The target is a protein from Exiguobacterium that contains an RNA polymerase alpha subunit C-terminal domain: MQKRAETDLFLVLAKPAQRALSEHGVTTLQMLETYREDELLQWHGIGPSSIPKLRQLLAEQGLTFHT

The starting binder is a nanobody, numbered sequentially along its chain: QVQLQESGGGLEQPGGSLRLSCATSGVLVSDYNMGWYRQAPGKQRELVATFLKIGLIGYADFVEGRFTISRDNAKNTVYLQMNGLRPEDTAVYYCHALKLLVGTTGSDEYWGQGTQVTVSS

In silico complex, binder last:
Amino acid sequence: MQKRAETDLFLVLAKPAQRALSEHGVTTLQMLETYREDELLQWHGIGPSSIPKLRQLLAEQGLTFHT
Amino acid sequence: QVQLQESGGGLEQPGGSLRLSCATSGVLVSDYNMGWYRQAPGKQRELVATFLKIGLIGYADFVEGRFTISRDNAKNTVYLQMNGLRPEDTAVYYCHALKLLVGTTGSDEYWGQGTQVTVSS
Repeated sequence: MQKRAETDLFLVLAKPAQRALSEHGVTTLQMLETYREDELLQWHGIGPSSIPKLRQLLAEQGLTFHT
Repeated sequence: QVQLQESGGGLEQPGGSLRLSCATSGVLVSDYNMGWYRQAPGKQRELVATFLKIGLIGYADFVEGRFTISRDNAKNTVYLQMNGLRPEDTAVYYCHALKLLVGTTGSDEYWGQGTQVTVSS
């Protein structure tokens, strides 16, 4: 999996959410499996609208947020 | 064989418009995350716009509302409508298709040959 190609998928998120993922070092979809959705919501820039989009991106790869 | 064929590039004046097309064969555009990238001389290739398989759309900051990506599944074609063109938009524009493979770190990835967009200064 090419890191750049995966992080380019984040372009569908609002800009504050894109910055938040970058600032926390999220460079692949697989990294999101280590976080719960409620943990991401604590990040400055991550709003509730980002979670359904990220969930869809993860599901396309057979991945889910941490439960 | 998978082919992504870009067309619609050319020479325009500032403020002008162009519509790029990516006619695709060998795969269905509805199965792929489709995108437009551009590369100016001496610069790295950069993402312009994406139309994900799941229907979500994103634009790079520099687009500033001037470009619109669209997908026509019946024609198996993706478009980039470019309005308000500026000299800094001068680049080769590439169509891109990406499918992340389930259960692996692998992907199917295809690039077009590119179409030149030139905006006079």

The site is a mostly helical surface, with the target's Leu9, Leu11 and Val12 forming a hydrophobic patch bordered by Asp8, Lys15, Lys53, Gln56, Glu60 and Gln61. The nanobody meets it mainly through CDR2, CDR3 and the framework. Nothing here was tested at the bench, so all structures and effects on binding are computed. Each mutant is compared with the baseline, the best design up to that point.

What does Gly58Arg + Val102Ser do? It is predicted to destabilize the complex severely, leaving no reliable binding pose. Gly58 in CDR2 grazes the target's Leu11 and Val12, an awkward neighborhood for a long, charged side chain. Val102 in CDR3 rests on the target's Gln61, and serine offers less packing surface. Either could be responsible.

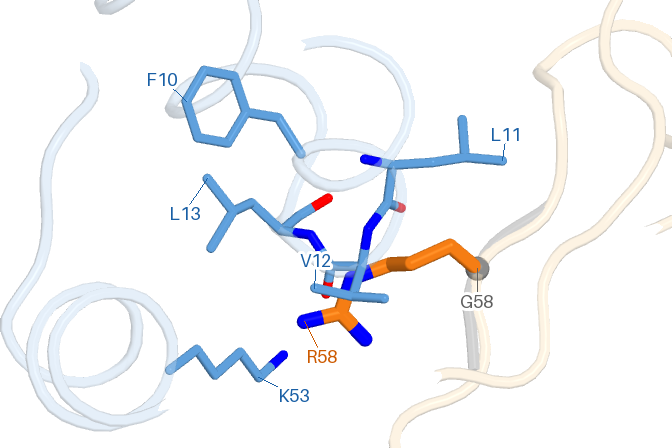
Gly58Arg laid onto the baseline pose near the target's Leu11 and Val12, with the old residue gray, the new one orange and the target's residues blue. Each close-up shows one of several predicted models, with close polar atoms joined by dashes; only those that persist from model to model count as bonds in the text.

How does Asn33Leu + Leu56Gln fare? The model predicts strong destabilization and cannot place the nanobody with confidence. Asn33 in CDR1 lies against the target's Leu9, while Leu56 in CDR2 covers the target's Val12 and Lys53. Glutamine may be a poor cover for nonpolar Val12, and leucine gives up asparagine's ability to hydrogen bond.

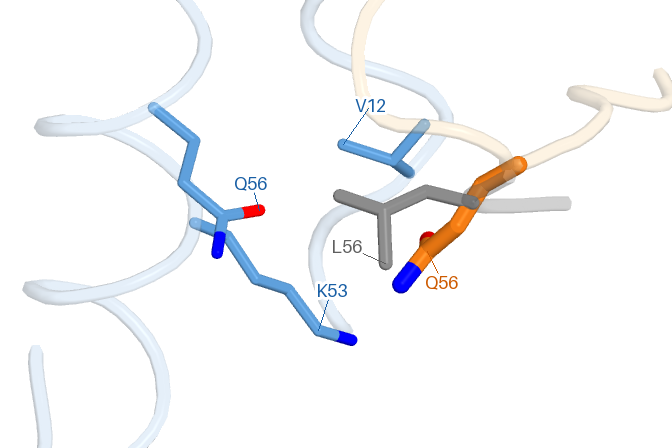
Leu56Gln with the target's Val12, Lys53 and Gln56.

What about Leu56Val + Leu101Arg? This pair is predicted to destabilize the complex sharply, with no dependable pose. Valine keeps position 56 hydrophobic but may be too short to span the target's Val12 and Lys53. Leu101 in CDR3 only brushes the target's Gln61, so the contacts say little about the arginine.

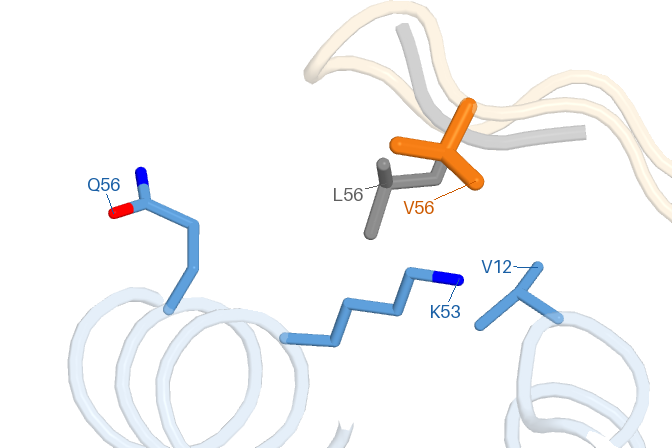
Leu56Val beside the target's Val12, Lys53 and Gln56.

What happens with Gly58Tyr + Gly106Pro? A large destabilization is predicted, and the binding mode becomes uncertain. Tyrosine needs far more room than glycine next to the target's Leu11 and Val12. Gly106 has no lasting contact with the target, though proline could restrict the shapes open to CDR3.

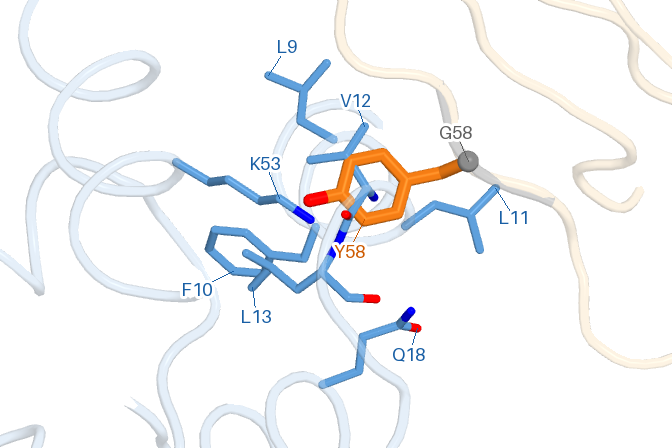
Gly58Tyr placed on the baseline pose, near the target's Leu11, Val12 and Gln18.

How does the complex respond to Lys53Tyr + Gly58Trp? It is predicted to be far less stable, without a trustworthy pose. The nanobody's Lys53 in CDR2 forms a salt bridge with the target's Glu60, which neutral tyrosine cannot reproduce. Tryptophan, meanwhile, may crowd the target's Leu11 and Val12.

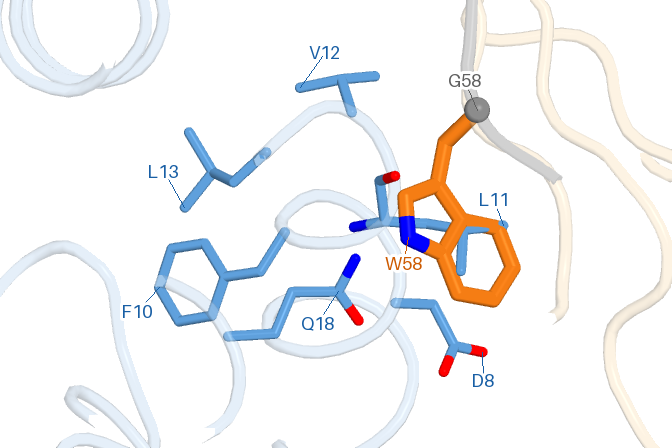
Gly58Trp overlaid on the baseline pose among the target's Phe10, Leu11, Val12 and Leu13.

Where does Asn33Ile + Leu56Glu lead? The prediction is a heavily destabilized complex with no clear pose. Isoleucine might seem a match for the target's Leu9, and glutamate for the target's Lys53. But position 56 also covers the target's Val12, where burying a charge is probably costly, and branched isoleucine may not fit asparagine's space.

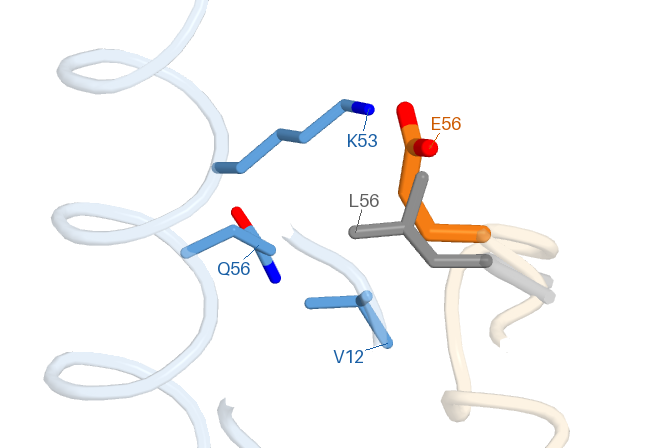
Leu56Glu with the target's Val12, Lys53 and Gln56.

What comes of Leu52Phe + Leu100Phe? The mutant is predicted to destabilize the complex greatly, and no convincing pose emerges. Leu52 in CDR2 sits on the target's Val12, and Leu100 in CDR3 on the target's Glu6 and Gln61. Both positions stay hydrophobic, which suggests that the size or flat shape of a ring is the trouble in at least one.

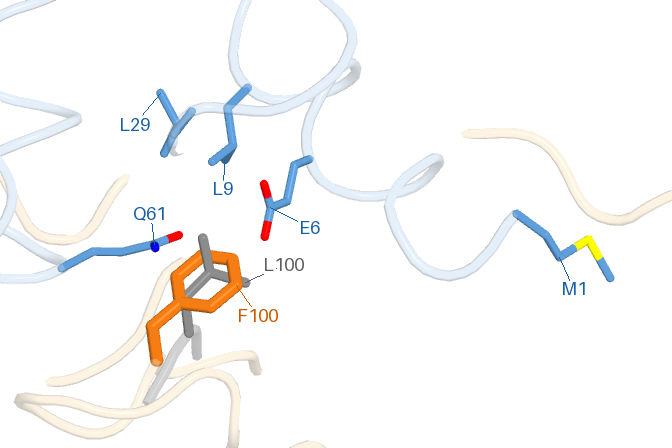
Leu100Phe among the target's Glu6, Leu9, Leu29 and Gln61.

What is the effect of Ile54Thr + Tyr59Phe? It is predicted to stabilize the complex substantially, and this mutant becomes the baseline. Both mutations are in CDR2. Ile54 packs against the target's Gln56, whereas the smaller, more polar threonine only skims it. Tyr59 just grazes the target's Leu11, while Phe59, lacking the hydroxyl, makes a backbone hydrogen bond to the target's Lys15.

Contacts also appear elsewhere. Asn33 and the backbone of Leu100 both hydrogen bond to the target's Glu60, and Leu98 in CDR3 reaches the target's Leu9. The nanobody seems to settle into a better fit overall, though neither mutation can be credited alone.

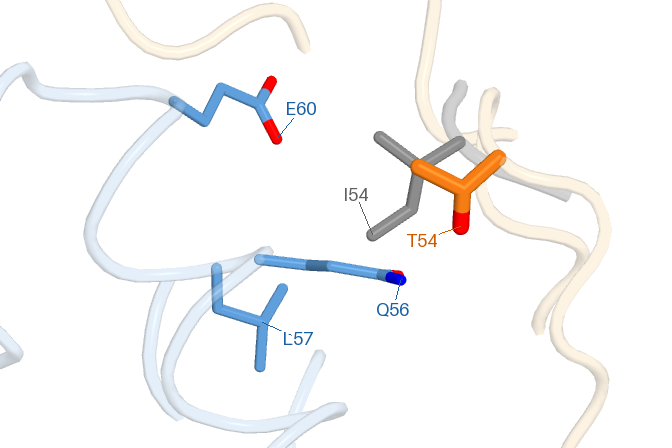
Ile54Thr near the target's Gln56, Leu57 and Glu60.

How does Leu100Tyr + Leu101Ile compare? The complex is predicted to be strongly destabilized, its pose unresolved. Leu100 now nestles among the target's Glu6, Leu9, Glu60 and Gln61, and a ring could disturb both that packing and the backbone bond to Glu60. Position 101 has only glancing contacts, although isoleucine might alter the loop.

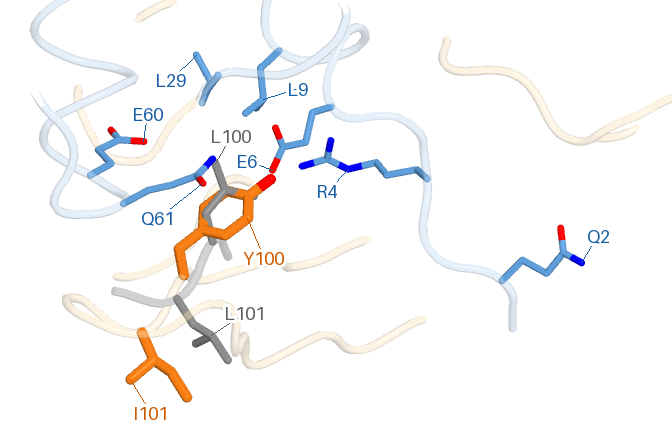
Leu100Tyr + Leu101Ile with the target's Glu6, Leu9, Glu60 and Gln61.

What does Phe59Gln + Lys99Arg bring? It is predicted to destabilize the complex. Gln59 merely brushes the target's Leu11 and Lys15, and the backbone hydrogen bond is gone. Since tyrosine also lacked that bond, phenylalanine may help hold the backbone in place. In CDR3, Arg99 loses the faint contact that lysine had with the target's Glu60.

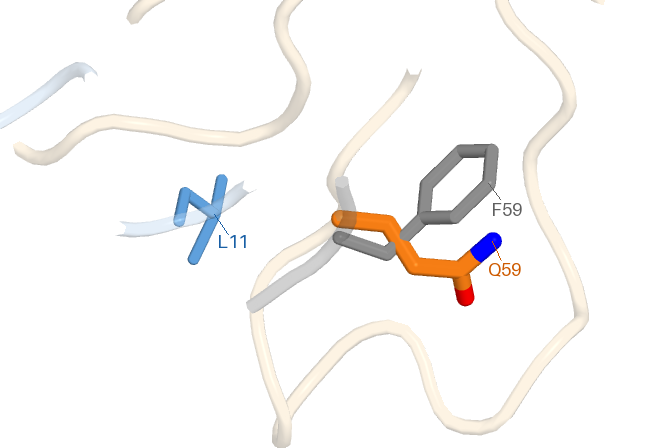
Phe59Gln beside the target's Leu11.

And Gly58Met + Thr105Tyr? The model predicts a major loss of stability and finds no firm pose. Methionine is flexible and nonpolar, so it should suit the target's Leu11 and Val12 chemically, but there may be no room. Thr105 in CDR3 lightly touches the target's Gln2, Gln30 and Gln61, and tyrosine adds bulk there too.

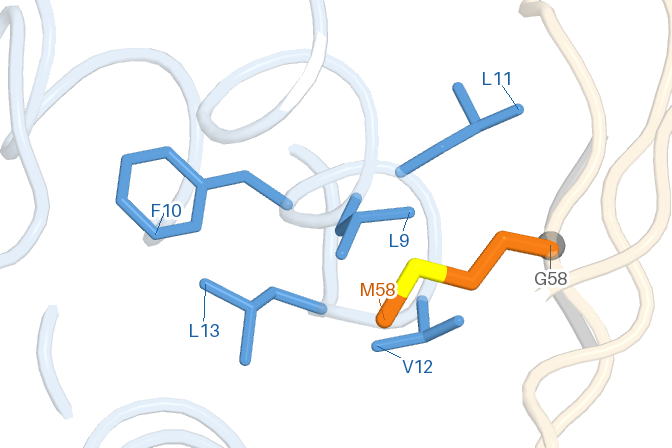
Gly58Met set onto the baseline pose near the target's Leu9, Leu11 and Val12.

What follows from Leu56Tyr + Ile57Thr? The pair is predicted to stabilize the complex and is carried forward as the baseline. Tyr56 keeps leucine's contacts with the target's Val12 and Lys53, and its ring plausibly offers them a broad nonpolar face that glutamine, valine and glutamate cannot. Thr57, like isoleucine, hardly meets the target's Val12. Nearby, Leu52 gains contact with the target's Leu57, and Thr54 now packs against the target's Gln56.

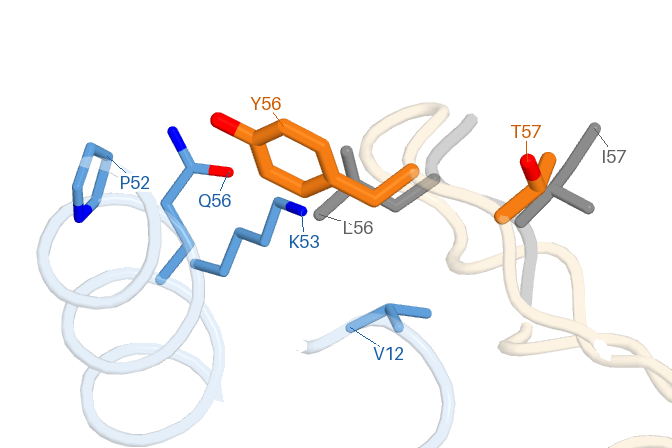
Leu56Tyr + Ile57Thr with the target's Val12, Pro52, Lys53 and Gln56.

What do we get from Gly58Ala + Leu98Ile? Predicted stability falls steeply, and the pose is no longer well defined. Alanine adds just a methyl group beside the target's Leu11 and Val12, so position 58 may be very tight or may need glycine's backbone freedom. However, isoleucine branches closer to the backbone and could also spoil Leu98's fit on the target's Ala5 and Leu9.

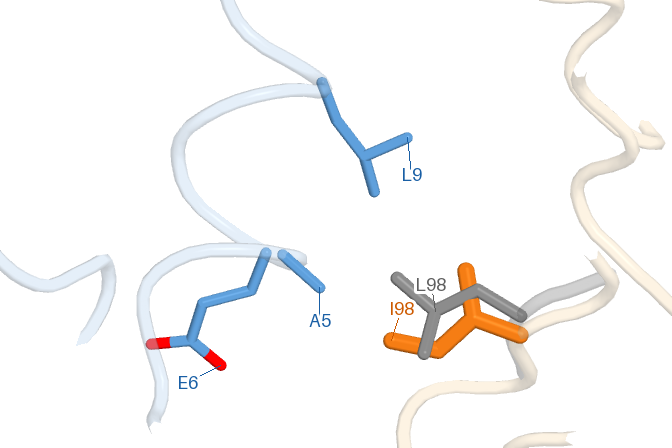
Leu98Ile next to the target's Ala5, Glu6 and Leu9.

How does Leu98Met + Asp108Tyr turn out? It is predicted to stabilize the complex, making it the new baseline. Met98 keeps the contact with the target's Leu9 and exchanges Ala5 for Arg4, perhaps because an unbranched chain can reach further. The nanobody's Tyr37 and His96 also pack against Arg4, and Thr50 picks up the target's Val12. Position 108 in CDR3 makes no persistent target contact before or after, so any contribution is probably indirect.

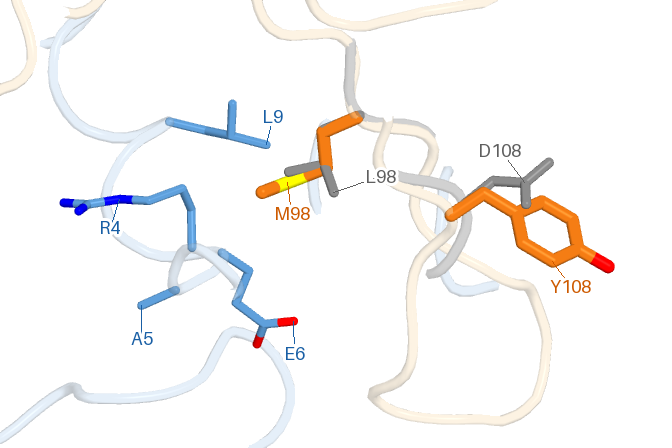
Leu98Met + Asp108Tyr with the target's Arg4, Ala5, Glu6 and Leu9.

What does the model make of Gly58Asn + Thr105Ile? It predicts a greatly destabilized complex with no reliable arrangement. Asparagine puts a polar group by the target's Leu11 and Val12, while isoleucine removes a hydroxyl near the target's Glu6, Gln30 and Gln61. Six different replacements for Gly58 have now fared alike, which points to the glycine, although each came with a second mutation.

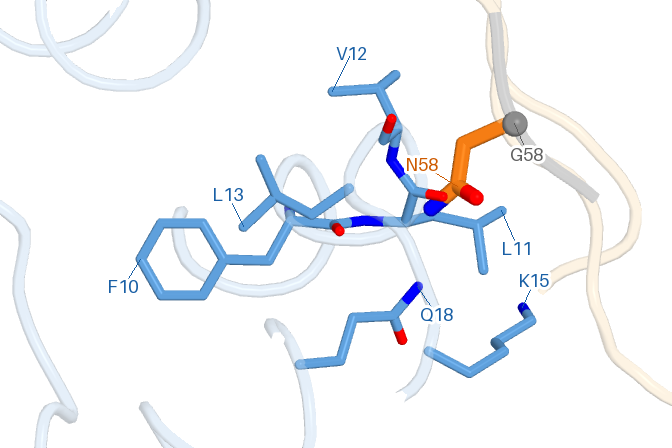
Gly58Asn laid onto the baseline pose near the target's Leu11, Val12 and Lys15.

What changes with Lys53His + Leu100Val? The mutant is predicted to destabilize the complex severely, leaving its pose in doubt. The nanobody's Lys53 now packs against the target's Glu60, and histidine is shorter and mostly uncharged. Valine may fall short of the target's Leu9, Glu60 and Gln61. Together with the aromatic replacements, this suggests that position 100 needs roughly leucine's size and shape.

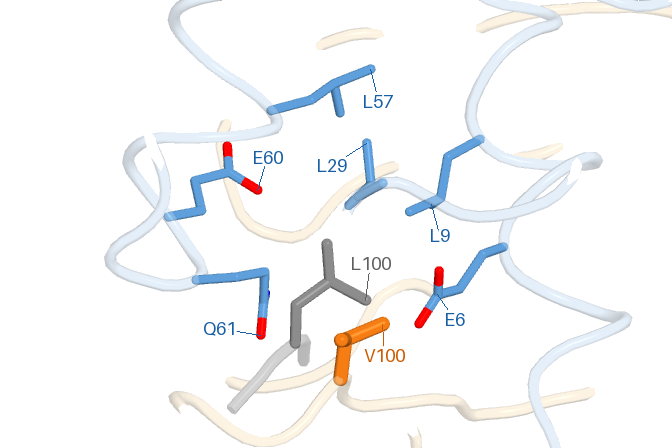
Leu100Val among the target's Leu9, Leu57, Glu60 and Gln61.

What is the result of Leu52Trp + Tyr56Glu? Strong destabilization is predicted, with no credible pose. Leu52 fits among the target's Leu9, Val12 and Leu57, a space that tryptophan probably overfills. Glutamate replaces the ring over the target's Val12 and Lys53 with a charge on a nonpolar surface.

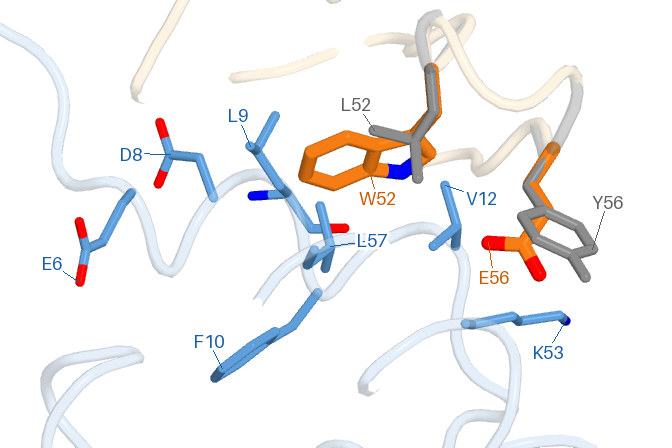
Leu52Trp + Tyr56Glu overlaid on the baseline pose, with the target's Leu9, Val12, Lys53 and Leu57.

The best design carries Ile54Thr + Leu56Tyr + Ile57Thr + Tyr59Phe + Leu98Met + Asp108Tyr. It has a confidently modelled interface and is predicted to form a far more stable complex than the starting nanobody: QVQLQESGGGLEQPGGSLRLSCATSGVLVSDYNMGWYRQAPGKQRELVATFLKTGYTGFADFVEGRFTISRDNAKNTVYLQMNGLRPEDTAVYYCHAMKLLVGTTGSYEYWGQGTQVTVSS

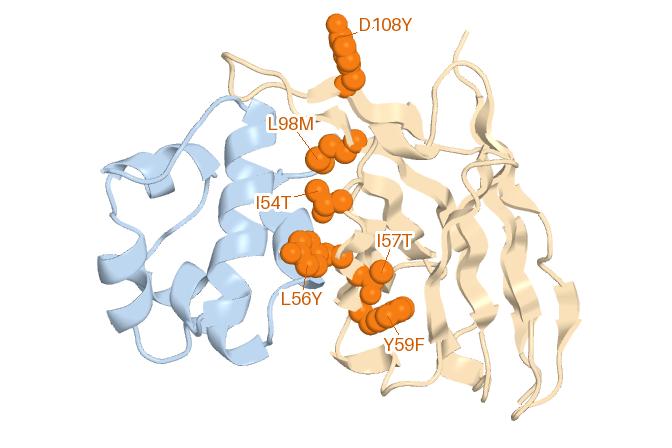
The whole final complex, with the target pale blue, the nanobody pale orange and the side chains that differ from the start as orange spheres.

The predictions favor a close-fitting, largely nonpolar cover for the target's Leu9, Leu11, Val12 and Leu57. The nanobody supplies it with Leu47, Thr50, leucines at 52 and 100, an aromatic ring at 56 and a flexible methionine at 98. Small, polar threonines are accommodated at 54 and 57.

Around that core, the favored design pairs Asn33 and Lys53 with the target's Glu60, Tyr37 with its Asp8, and Asp61 and the backbone of Phe59 with its Lys15. Val102 and Gly103 meet the target's Gln61, while Ser107, Glu109 and Trp111 engage its N-terminal residues, including a salt bridge from Glu109 to Lys3.

Because mutations came in pairs, the warnings are inferences. The predictions argue against any side chain at 58, rings at 52 or 100, valine at 100, and valine, glutamine or glutamate at 56. They also favor keeping Asn33 and Lys53 for Glu60 rather than trading them for aliphatic or ring side chains.